User: The target is a DUF3303 domain-containing protein from unclassified Nitrospinota.

Target sequence: MLFYAEFEMLPGIQYETVNSKILSWEREMESKPSNFKILGKYGFYGARKGFFLIETDDTDSFYACIKHFRDVYLWNLKPIHPLTDFIKIKRGKHQ

Starting minibinder: SSKEEIYKFLSEILEKEGEAGIQKIFQFISKIFNKLDKESEEDPKIKKNIVELASNIIEVLEKLEKESKDPKIAKHLKSLQMVYKVYLKLYED

A model of the two together, with the target as the first chain:
Amino acid sequence: MLFYAEFEMLPGIQYETVNSKILSWEREMESKPSNFKILGKYGFYGARKGFFLIETDDTDSFYACIKHFRDVYLWNLKPIHPLTDFIKIKRGKHQ
Amino acid sequence: SSKEEIYKFLSEILEKEGEAGIQKIFQFISKIFNKLDKESEEDPKIKKNIVELASNIIEVLEKLEKESKDPKIAKHLKSLQMVYKVYLKLYED
């Protein structure tokens, strides 16, 4: 399942602190097998905002990730789907 | 109970519209929480109602997922429940 995990950096948080949190998370994932993957991490220019693109079926791993960054990020979480699923369905029905 | 009313309403959407009903269910739940979240900034007692509603919605979504015979619908319902489960766990911490 895919999730759009949008974040805003909390006031006063420095990019160095965020980078340390990201490295810490990556080390934690190396030591634990999990059905959890961050497909990409992206920042928006000029807004101290960005998002993680997350693929997982495991609620506990998802929660652990969101909690790990709770001291640096304010989160807005959304479930998402590939647009190609709907495009393929429409093309098949029109033919 | 309010849980039974939520179950009946969401179940009817799925029965009538199937997979397309998932989009309507998400929009309905999101509108309710957005409204309550704004109201909770003015009245702290509303936060308790938000937690209770989130718990009820999670339970209803779990029931609908387990009852679903269509794997695609079950997967969409699980996606919805996972977001609200994460928020509830964060709130309780």
């Amino acid at each position: 399942m895919l999730f759009y995990a949008e974040f805003e950096m909390l006031p006063g948080i420095q990019y160095e602190t965020v980078n340390s949190k990201i490295l810490s998370w990556e080390r934690e994932m190396e030591s634990k097998p999990s059905n959890f993957k961050i497909l990409g991490k992206y920042g928006f220019y000029g807004a101290r905002k960005g998002f993680f693109l997350i693929e997982t079926d495991d609620t506990d791993s998802f929660y652990a990730c969101i909690k790990h960054f709770r001291d640096v990020y304010l989160w807005n979480l959304k479930p998402i789907h590939p647009l190609t699923d709907f495009i393929k369905i429409k093309r098949g029905k029109h033919q | 109970s309010s849980k039974e009313e939520i179950y009946k309403f969401l179940s009817e959407i799925l029965e009538k519209e199937g997979e397309a009903g998932i989009q309507k269910i998400f929009q309905f739940i999101s509108k309710i929480f957005n409204k309550l979240d704004k109201e909770s900034e003015e009245d702290p007692k509303i936060k308790k109602n938000i937690v209770e509603l989130a718990s009820n919605i999670i339970e209803v979504l779990e029931k609908l997922e387990k009852e679903s015979k269509d794997p695609k619908i079950a997967k969409h319902l699980k996606s919805l429940q996972m977001v609200y489960k994460v928020y509830l766990k964060l709130y309780e911490d």

Reply: Every structure described here, and every gain, loss or tie, is a computational estimate rather than a measurement.

User: Suppose someone swaps F26W/L80I into the binder. Is that a predicted upgrade for binding?

Reply: Yes, a predicted upgrade, and this variant becomes the parent sequence. In binder helix 2, Phe26 rests on the target's Pro79, and the larger Trp26 reaches its Lys78 too. Ile80, like the leucine it replaces, only grazes that proline. The broader ring plausibly helps, though neither replacement is tested alone.

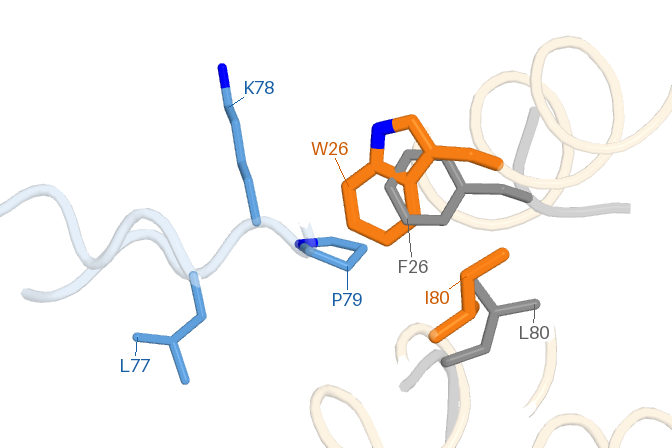
F26W/L80I beside target Leu77, Lys78 and Pro79, with old side chains gray, new ones orange and target residues blue. Throughout, dashed lines are the polar contacts of just the one model drawn; some don't hold up in repeat predictions, and the text doesn't count them.

User: Could A20R/L90R boost predicted affinity for the target?

Reply: No, it likely reduces binding, so the parent sequence stays. Leu90, in binder helix 5, lies against the target's Tyr63, Ile66 and Arg70, and its backbone hydrogen-bonds to that arginine. Arg90 merely brushes the tyrosine, perhaps because a positive charge suits this partly greasy, partly basic patch poorly. Binder position 20 remains peripheral.

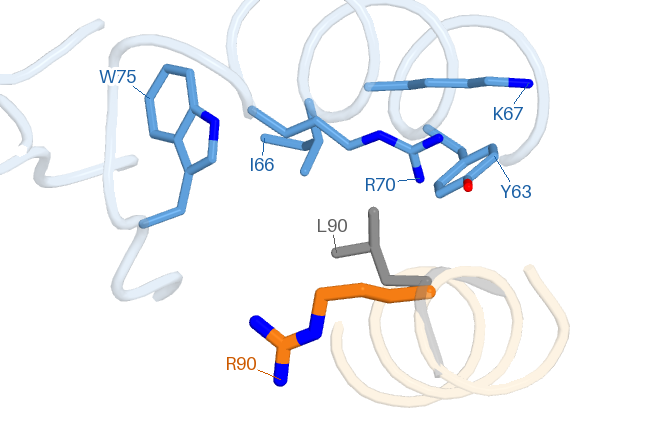
L90R near target Tyr63, Ile66, Lys67 and Arg70.

User: Is modelled binding diminished in the K85Q/D93S variant?

Reply: No, it is predicted to be essentially undiminished, and the parent sequence is retained. The binder's Gln85 keeps the lysine's contact with target Thr59 and adds a hydrogen bond. At the binder's tip, Ser93 trades aspartate's hydrogen bond to target Tyr63 and salt bridges to Lys67 and Arg70 for a hydrogen bond to Arg70. Those bridges may be dispensable, or the changes may cancel.

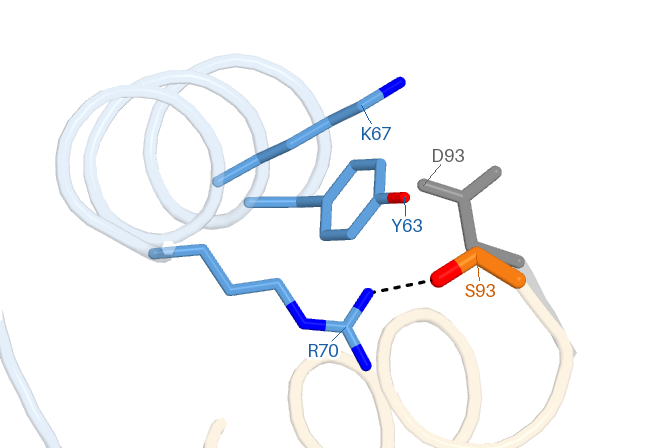
D93S with target Tyr63, Lys67 and Arg70.

User: Would swapping in I50L/Y87Q be an upgrade in the model?

Reply: No, a predicted downgrade, and it is dropped. The binder's Tyr87 both leans on target Leu77 and hydrogen-bonds to its backbone. The shorter Gln87 loses the bond and hardly reaches that strand. Binder position 50 has no lasting target contact either way, making the lost tyrosine the likelier cause.

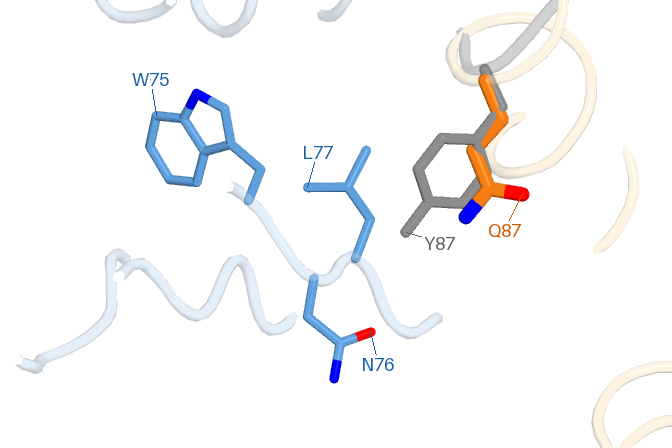
Y87Q alongside target Trp75, Asn76 and Leu77.

User: Might A20V/L90Q strengthen predicted binding?

Reply: No, it likely weakens binding and is set aside. The binder's Gln90 only skims target Tyr63 and Ile66, and the backbone bond to Arg70 disappears. Binder Val20 scarcely touches the target. Since neutral glutamine loses contact as arginine does, the missing hydrophobic surface may matter more than charge.

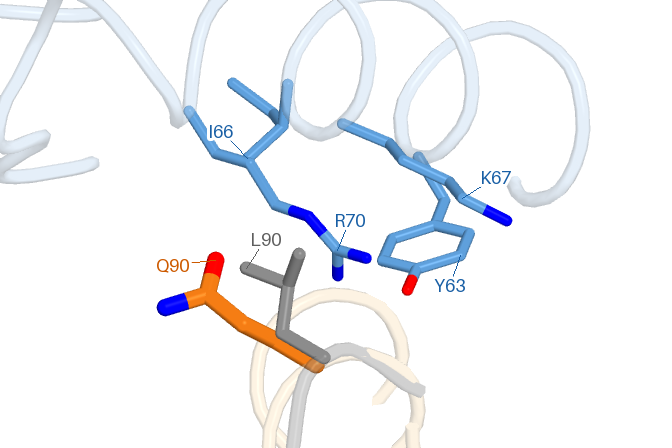
L90Q facing target Tyr63, Ile66, Lys67 and Arg70.

User: Does computed binding fall in the Q23Y/H76M variant?

Reply: No, it is expected to hold steady, leaving the parent sequence in place. The binder's Tyr23 preserves glutamine's hydrogen bond to target His81 and adds packing against His81 and Phe86. Binder Met76 abandons histidine's contacts with target Asp85 and Phe86 for His81. This edge of the site seems to accept several arrangements.

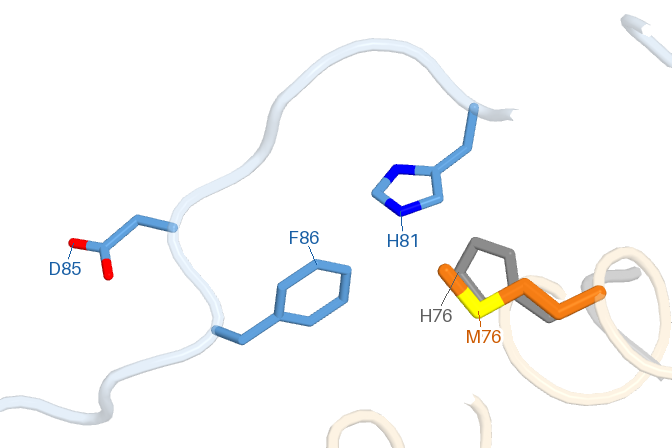
H76M among target His81, Asp85 and Phe86.

User: Suppose E19L/S79A goes in. Is an upgrade predicted?

Reply: No, the prediction is more of a wash, so neither replacement is kept. Binder Leu19 touches target Phe86 just as glutamate does. Binder Ala79 retains serine's contact with target Met1 and adds Phe3, but the binder's Met82 slips off target Thr59 and Phe62, possibly offsetting any benefit.

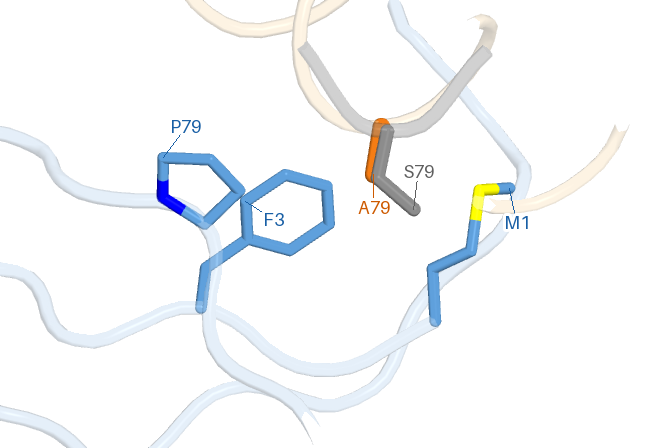
S79A next to target Met1, Phe3 and Pro79.

User: Could S2N/Y87M raise modelled affinity?

Reply: No, it likely lowers affinity, and the parent sequence stands. Binder position 2 has no stable target contact before or after. Binder Met87 cannot donate a side-chain hydrogen bond to target Leu77 and loses the packing too. Being hydrophobic is apparently not enough to stand in for tyrosine.

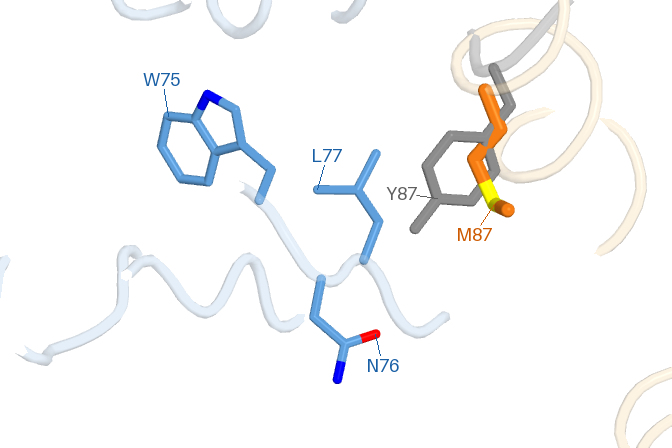
Y87M by target Trp75, Asn76 and Leu77.

User: Is predicted binding diminished in the M82A/V83Q/K85Y/L90I variant?

Reply: Yes, the predicted loss is large, and the variant is discarded. No reliable bound arrangement emerges, so the new contacts are unknown. In the parent sequence, binder Met82 spans target Met1, Phe3, Asp57, Asp58, Thr59 and Phe62, while binder Val83 meets target Phe3, Leu77 and Pro79. Shrinking one and making the other polar could undo this hydrophobic center, but the other replacements may contribute.

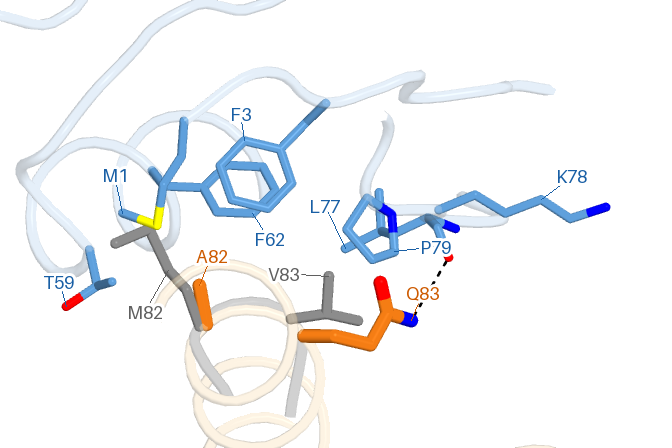
M82A/V83Q with target Met1, Phe3, Thr59, Phe62, Leu77 and Pro79.

User: If someone introduces I22Q/K72R/I80W/V86Q, does the model see an upgrade?

Reply: No, a steep predicted downgrade, which is not carried forward. Binder Gln86 meets the same target residues as valine, namely Phe62, Tyr63, Ile66 and Leu77, but placing an amide in such greasy surroundings is probably costly. Binder Gln22 also loses isoleucine's contact with target Phe86. The binder's Arg72 and Trp80 gain packing on target Ile89 and Pro79, respectively, without rescuing the variant.

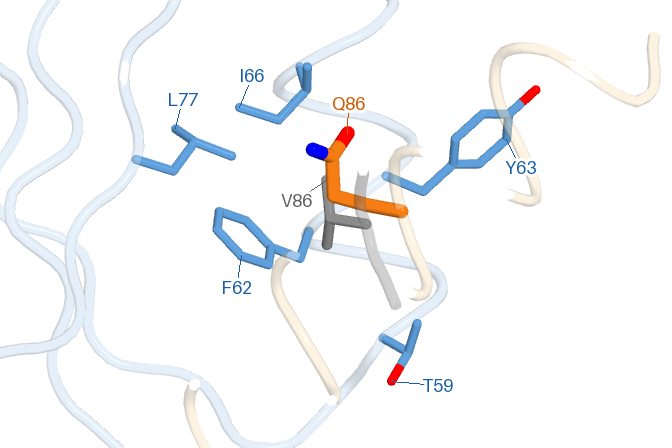
V86Q amid target Phe62, Tyr63, Ile66 and Leu77.

User: Could K85L/Y87H/K89T/D93A boost computed binding?

Reply: No, it likely reduces binding sharply, so the parent sequence remains. Binder Leu85 still touches target Thr59, but binder His87 lets go of target Leu77. The binder's Thr89 forfeits lysine's salt bridge to target Asp60, and its Ala93 cannot bond to target Tyr63, Lys67 or Arg70. These polar losses may add up along the end of helix 5.

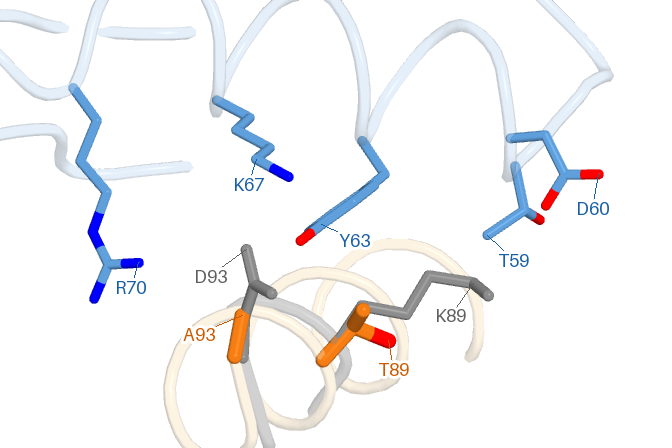
K89T/D93A opposite target Asp60, Tyr63, Lys67 and Arg70.

User: Is binding expected to diminish with H76M/D93P?

Reply: Yes, it is diminished in the model, and the variant is dropped. Binder Met76 loses target Asp85 and Phe86, and binder Pro93 keeps none of aspartate's contacts. Because H76M also appears in a neutral variant, the rigid, nonpolar proline is a suspect, although Tyr23 may compensate in that earlier binder.

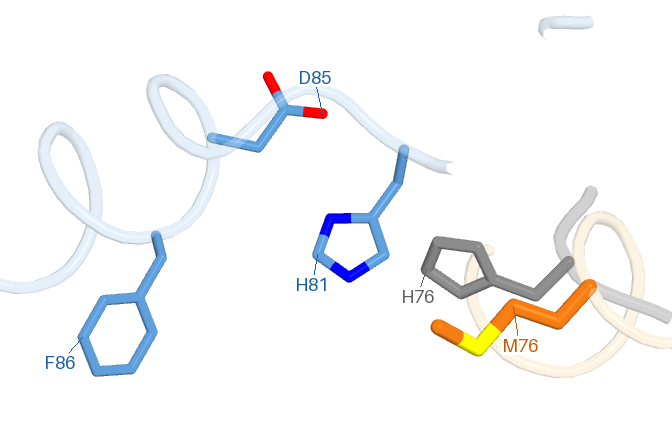
H76M near target His81, Asp85 and Phe86.

User: Suppose the replacements are K75Q/K89I. Is that a predicted upgrade?

Reply: No, a predicted downgrade, leaving the parent sequence unchanged. Binder Gln75 touches target Met1 as lysine does. Binder Ile89 still lies against target Tyr63 but cannot pair with Asp60. Lysine seems to fit because it offers both a hydrocarbon stem for the ring and a charged tip for the acid.

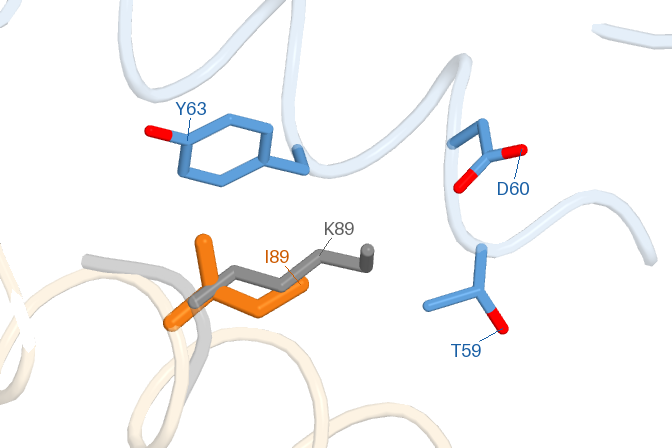
K89I beside target Thr59, Asp60 and Tyr63.

User: Might H76Y/K78R/M82D/K89Q improve modelled affinity?

Reply: No, affinity likely drops, and none of these is kept. Binder Asp82 retains only target Phe3 and Thr59, now with a hydrogen bond to the threonine, and its charge may clash with the nearby target Asp57 and Asp58. Binder Gln89 loses the bridge to target Asp60. The binder's Tyr76 gains a hydrogen bond to target Asp85, and its Arg78 stays on target Met1, evidently too little to compensate.

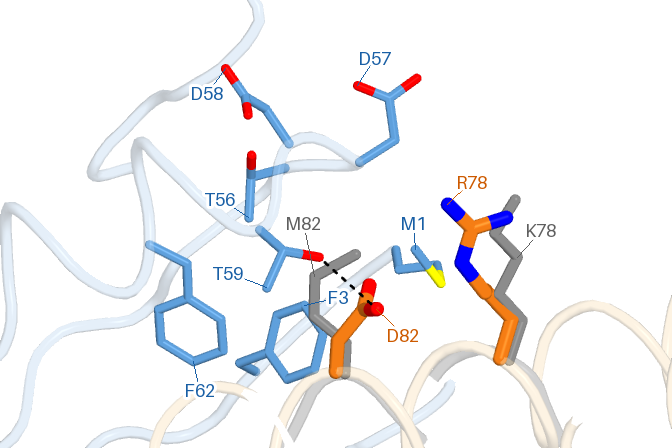
M82D/K78R around target Met1, Phe3, Asp57, Asp58, Thr59 and Phe62.

User: Is predicted binding diminished in the E19D/L90Y variant?

Reply: No, predicted binding is enhanced, and this becomes the parent sequence. Binder Asp19 stays against target Phe86 and adds a salt bridge to Lys88. Binder Tyr90 keeps leucine's packing on target Ile66 and Arg70 and the backbone bond, though not the Tyr63 contact. An aromatic face can suit both a greasy side chain and an arginine, but either replacement could account for the gain.

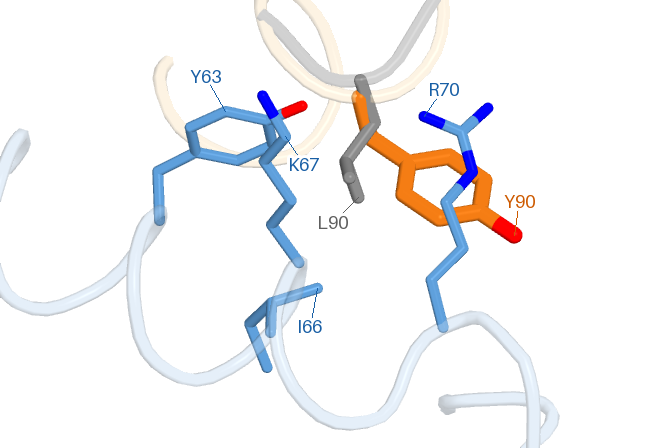
L90Y with target Tyr63, Ile66, Lys67 and Arg70.

User: Would I22M/V83W/K89S/Y90D be an upgrade for computed binding?

Reply: No, a severe predicted downgrade, so it is discarded. The model cannot place this binder with confidence, and explanations are tentative. Binder Trp83 may be too bulky for valine's space among target Phe3, Leu77 and Pro79. The binder's Ser89 also removes the charge facing target Asp60, and its Asp90 removes the ring from target Ile66.

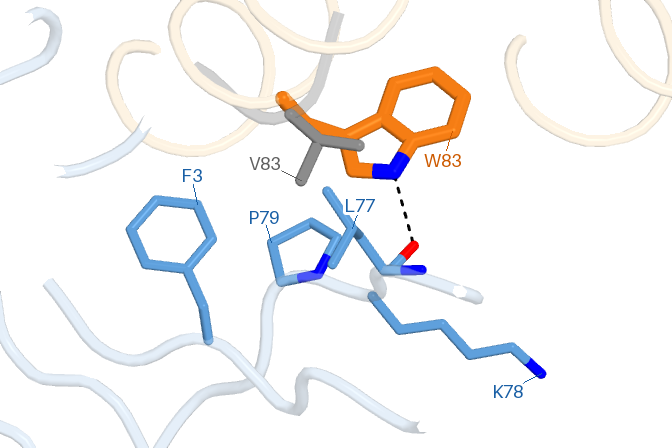
V83W by target Phe3, Leu77 and Pro79.

User: Could W26Y/E39K/E41I/I58D boost predicted affinity?

Reply: Yes, it likely boosts affinity, and all these replacements enter the parent sequence. Binder Tyr26 keeps target Pro79 but releases Lys78, so tryptophan's extra reach appears unnecessary. The binder's Ile41 grazes target Leu74, while its Lys39 and Asp58 make no persistent target contact. Elsewhere, binder Lys35 settles on target Asn76, Ile80 on Pro79, and Asp93 pairs with Arg70. These shifts don't reveal which replacement helps.

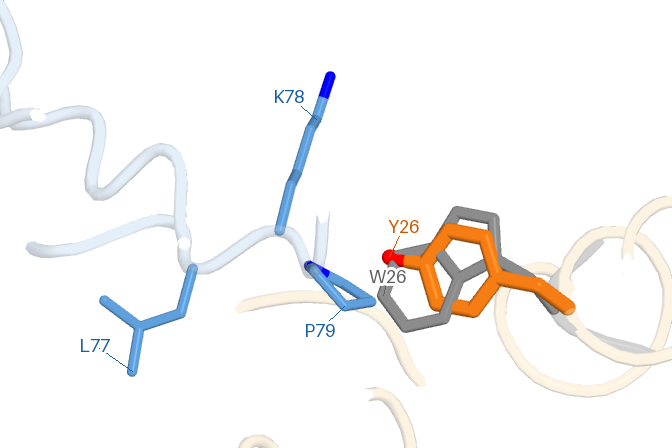
W26Y alongside target Leu77, Lys78 and Pro79.

User: Is modelled binding diminished in the D37W/V86S variant?

Reply: Yes, greatly diminished in the prediction, and it is not adopted. Binder Trp37 packs against target Leu74, which aspartate only brushes. However, binder Ser86 loses target Tyr63 and Leu77, keeping just Phe62 and Ile66. Together with the glutamine variant, this suggests the pocket wants a nonpolar occupant.

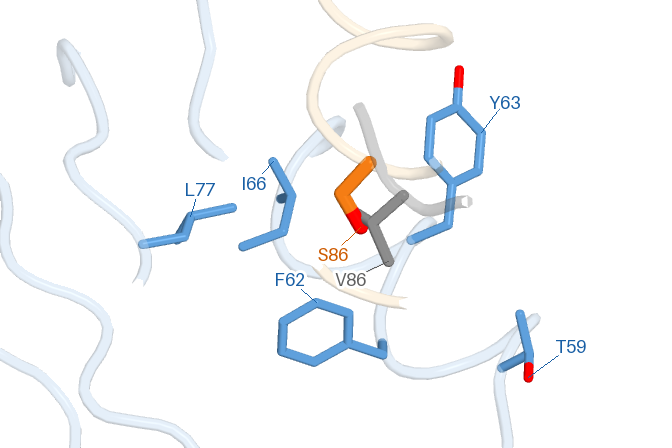
V86S within reach of target Phe62, Tyr63, Ile66 and Leu77.

User: Which design comes out best overall?

Reply: The one carrying E19D/F26Y/E39K/E41I/I58D/L80I/L90Y relative to the start, which is predicted to bind far better, with a confidently modelled interface.

Final sequence: SSKEEIYKFLSEILEKEGDAGIQKIYQFISKIFNKLDKKSIEDPKIKKNIVELASNIDEVLEKLEKESKDPKIAKHLKSIQMVYKVYLKYYED

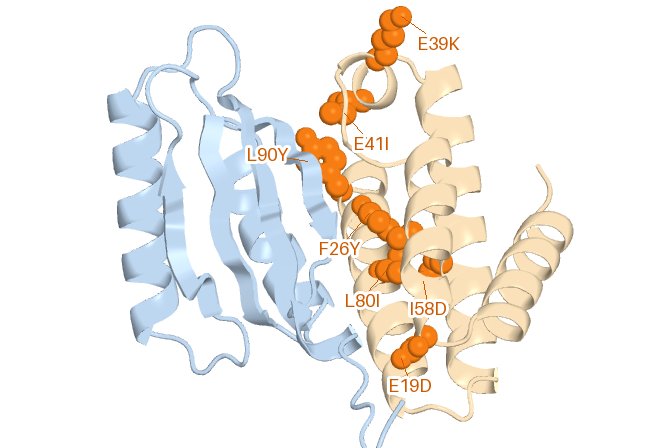
The final complex, with the target pale blue, the binder pale orange and side chains that differ from the start as orange spheres.

User: What does this target want from a binder?

Reply: The predictions favor a helix with a hydrophobic center: binder Met82 reaching across target Met1, Phe3 and Phe62, with compact Val83 and Val86 meeting target Leu77 and its neighbors. They also favor binder Tyr87 bonding to the target's Leu77 backbone, Lys89 pairing with target Asp60, and tyrosine or leucine at 90 covering target Ile66 and Arg70. An aromatic at binder position 26 suits target Pro79, and aspartate or serine at 93 suits target Arg70.

Since replacements come in groups, individual effects remain inferences. Still, the predictions argue against polar residues at binder positions 82, 83 and 86, a bulky ring at 83, arginine, glutamine or aspartate at 90, and giving up Tyr87 or Lys89. Binder positions 19, 23, 79 and 85 look more forgiving.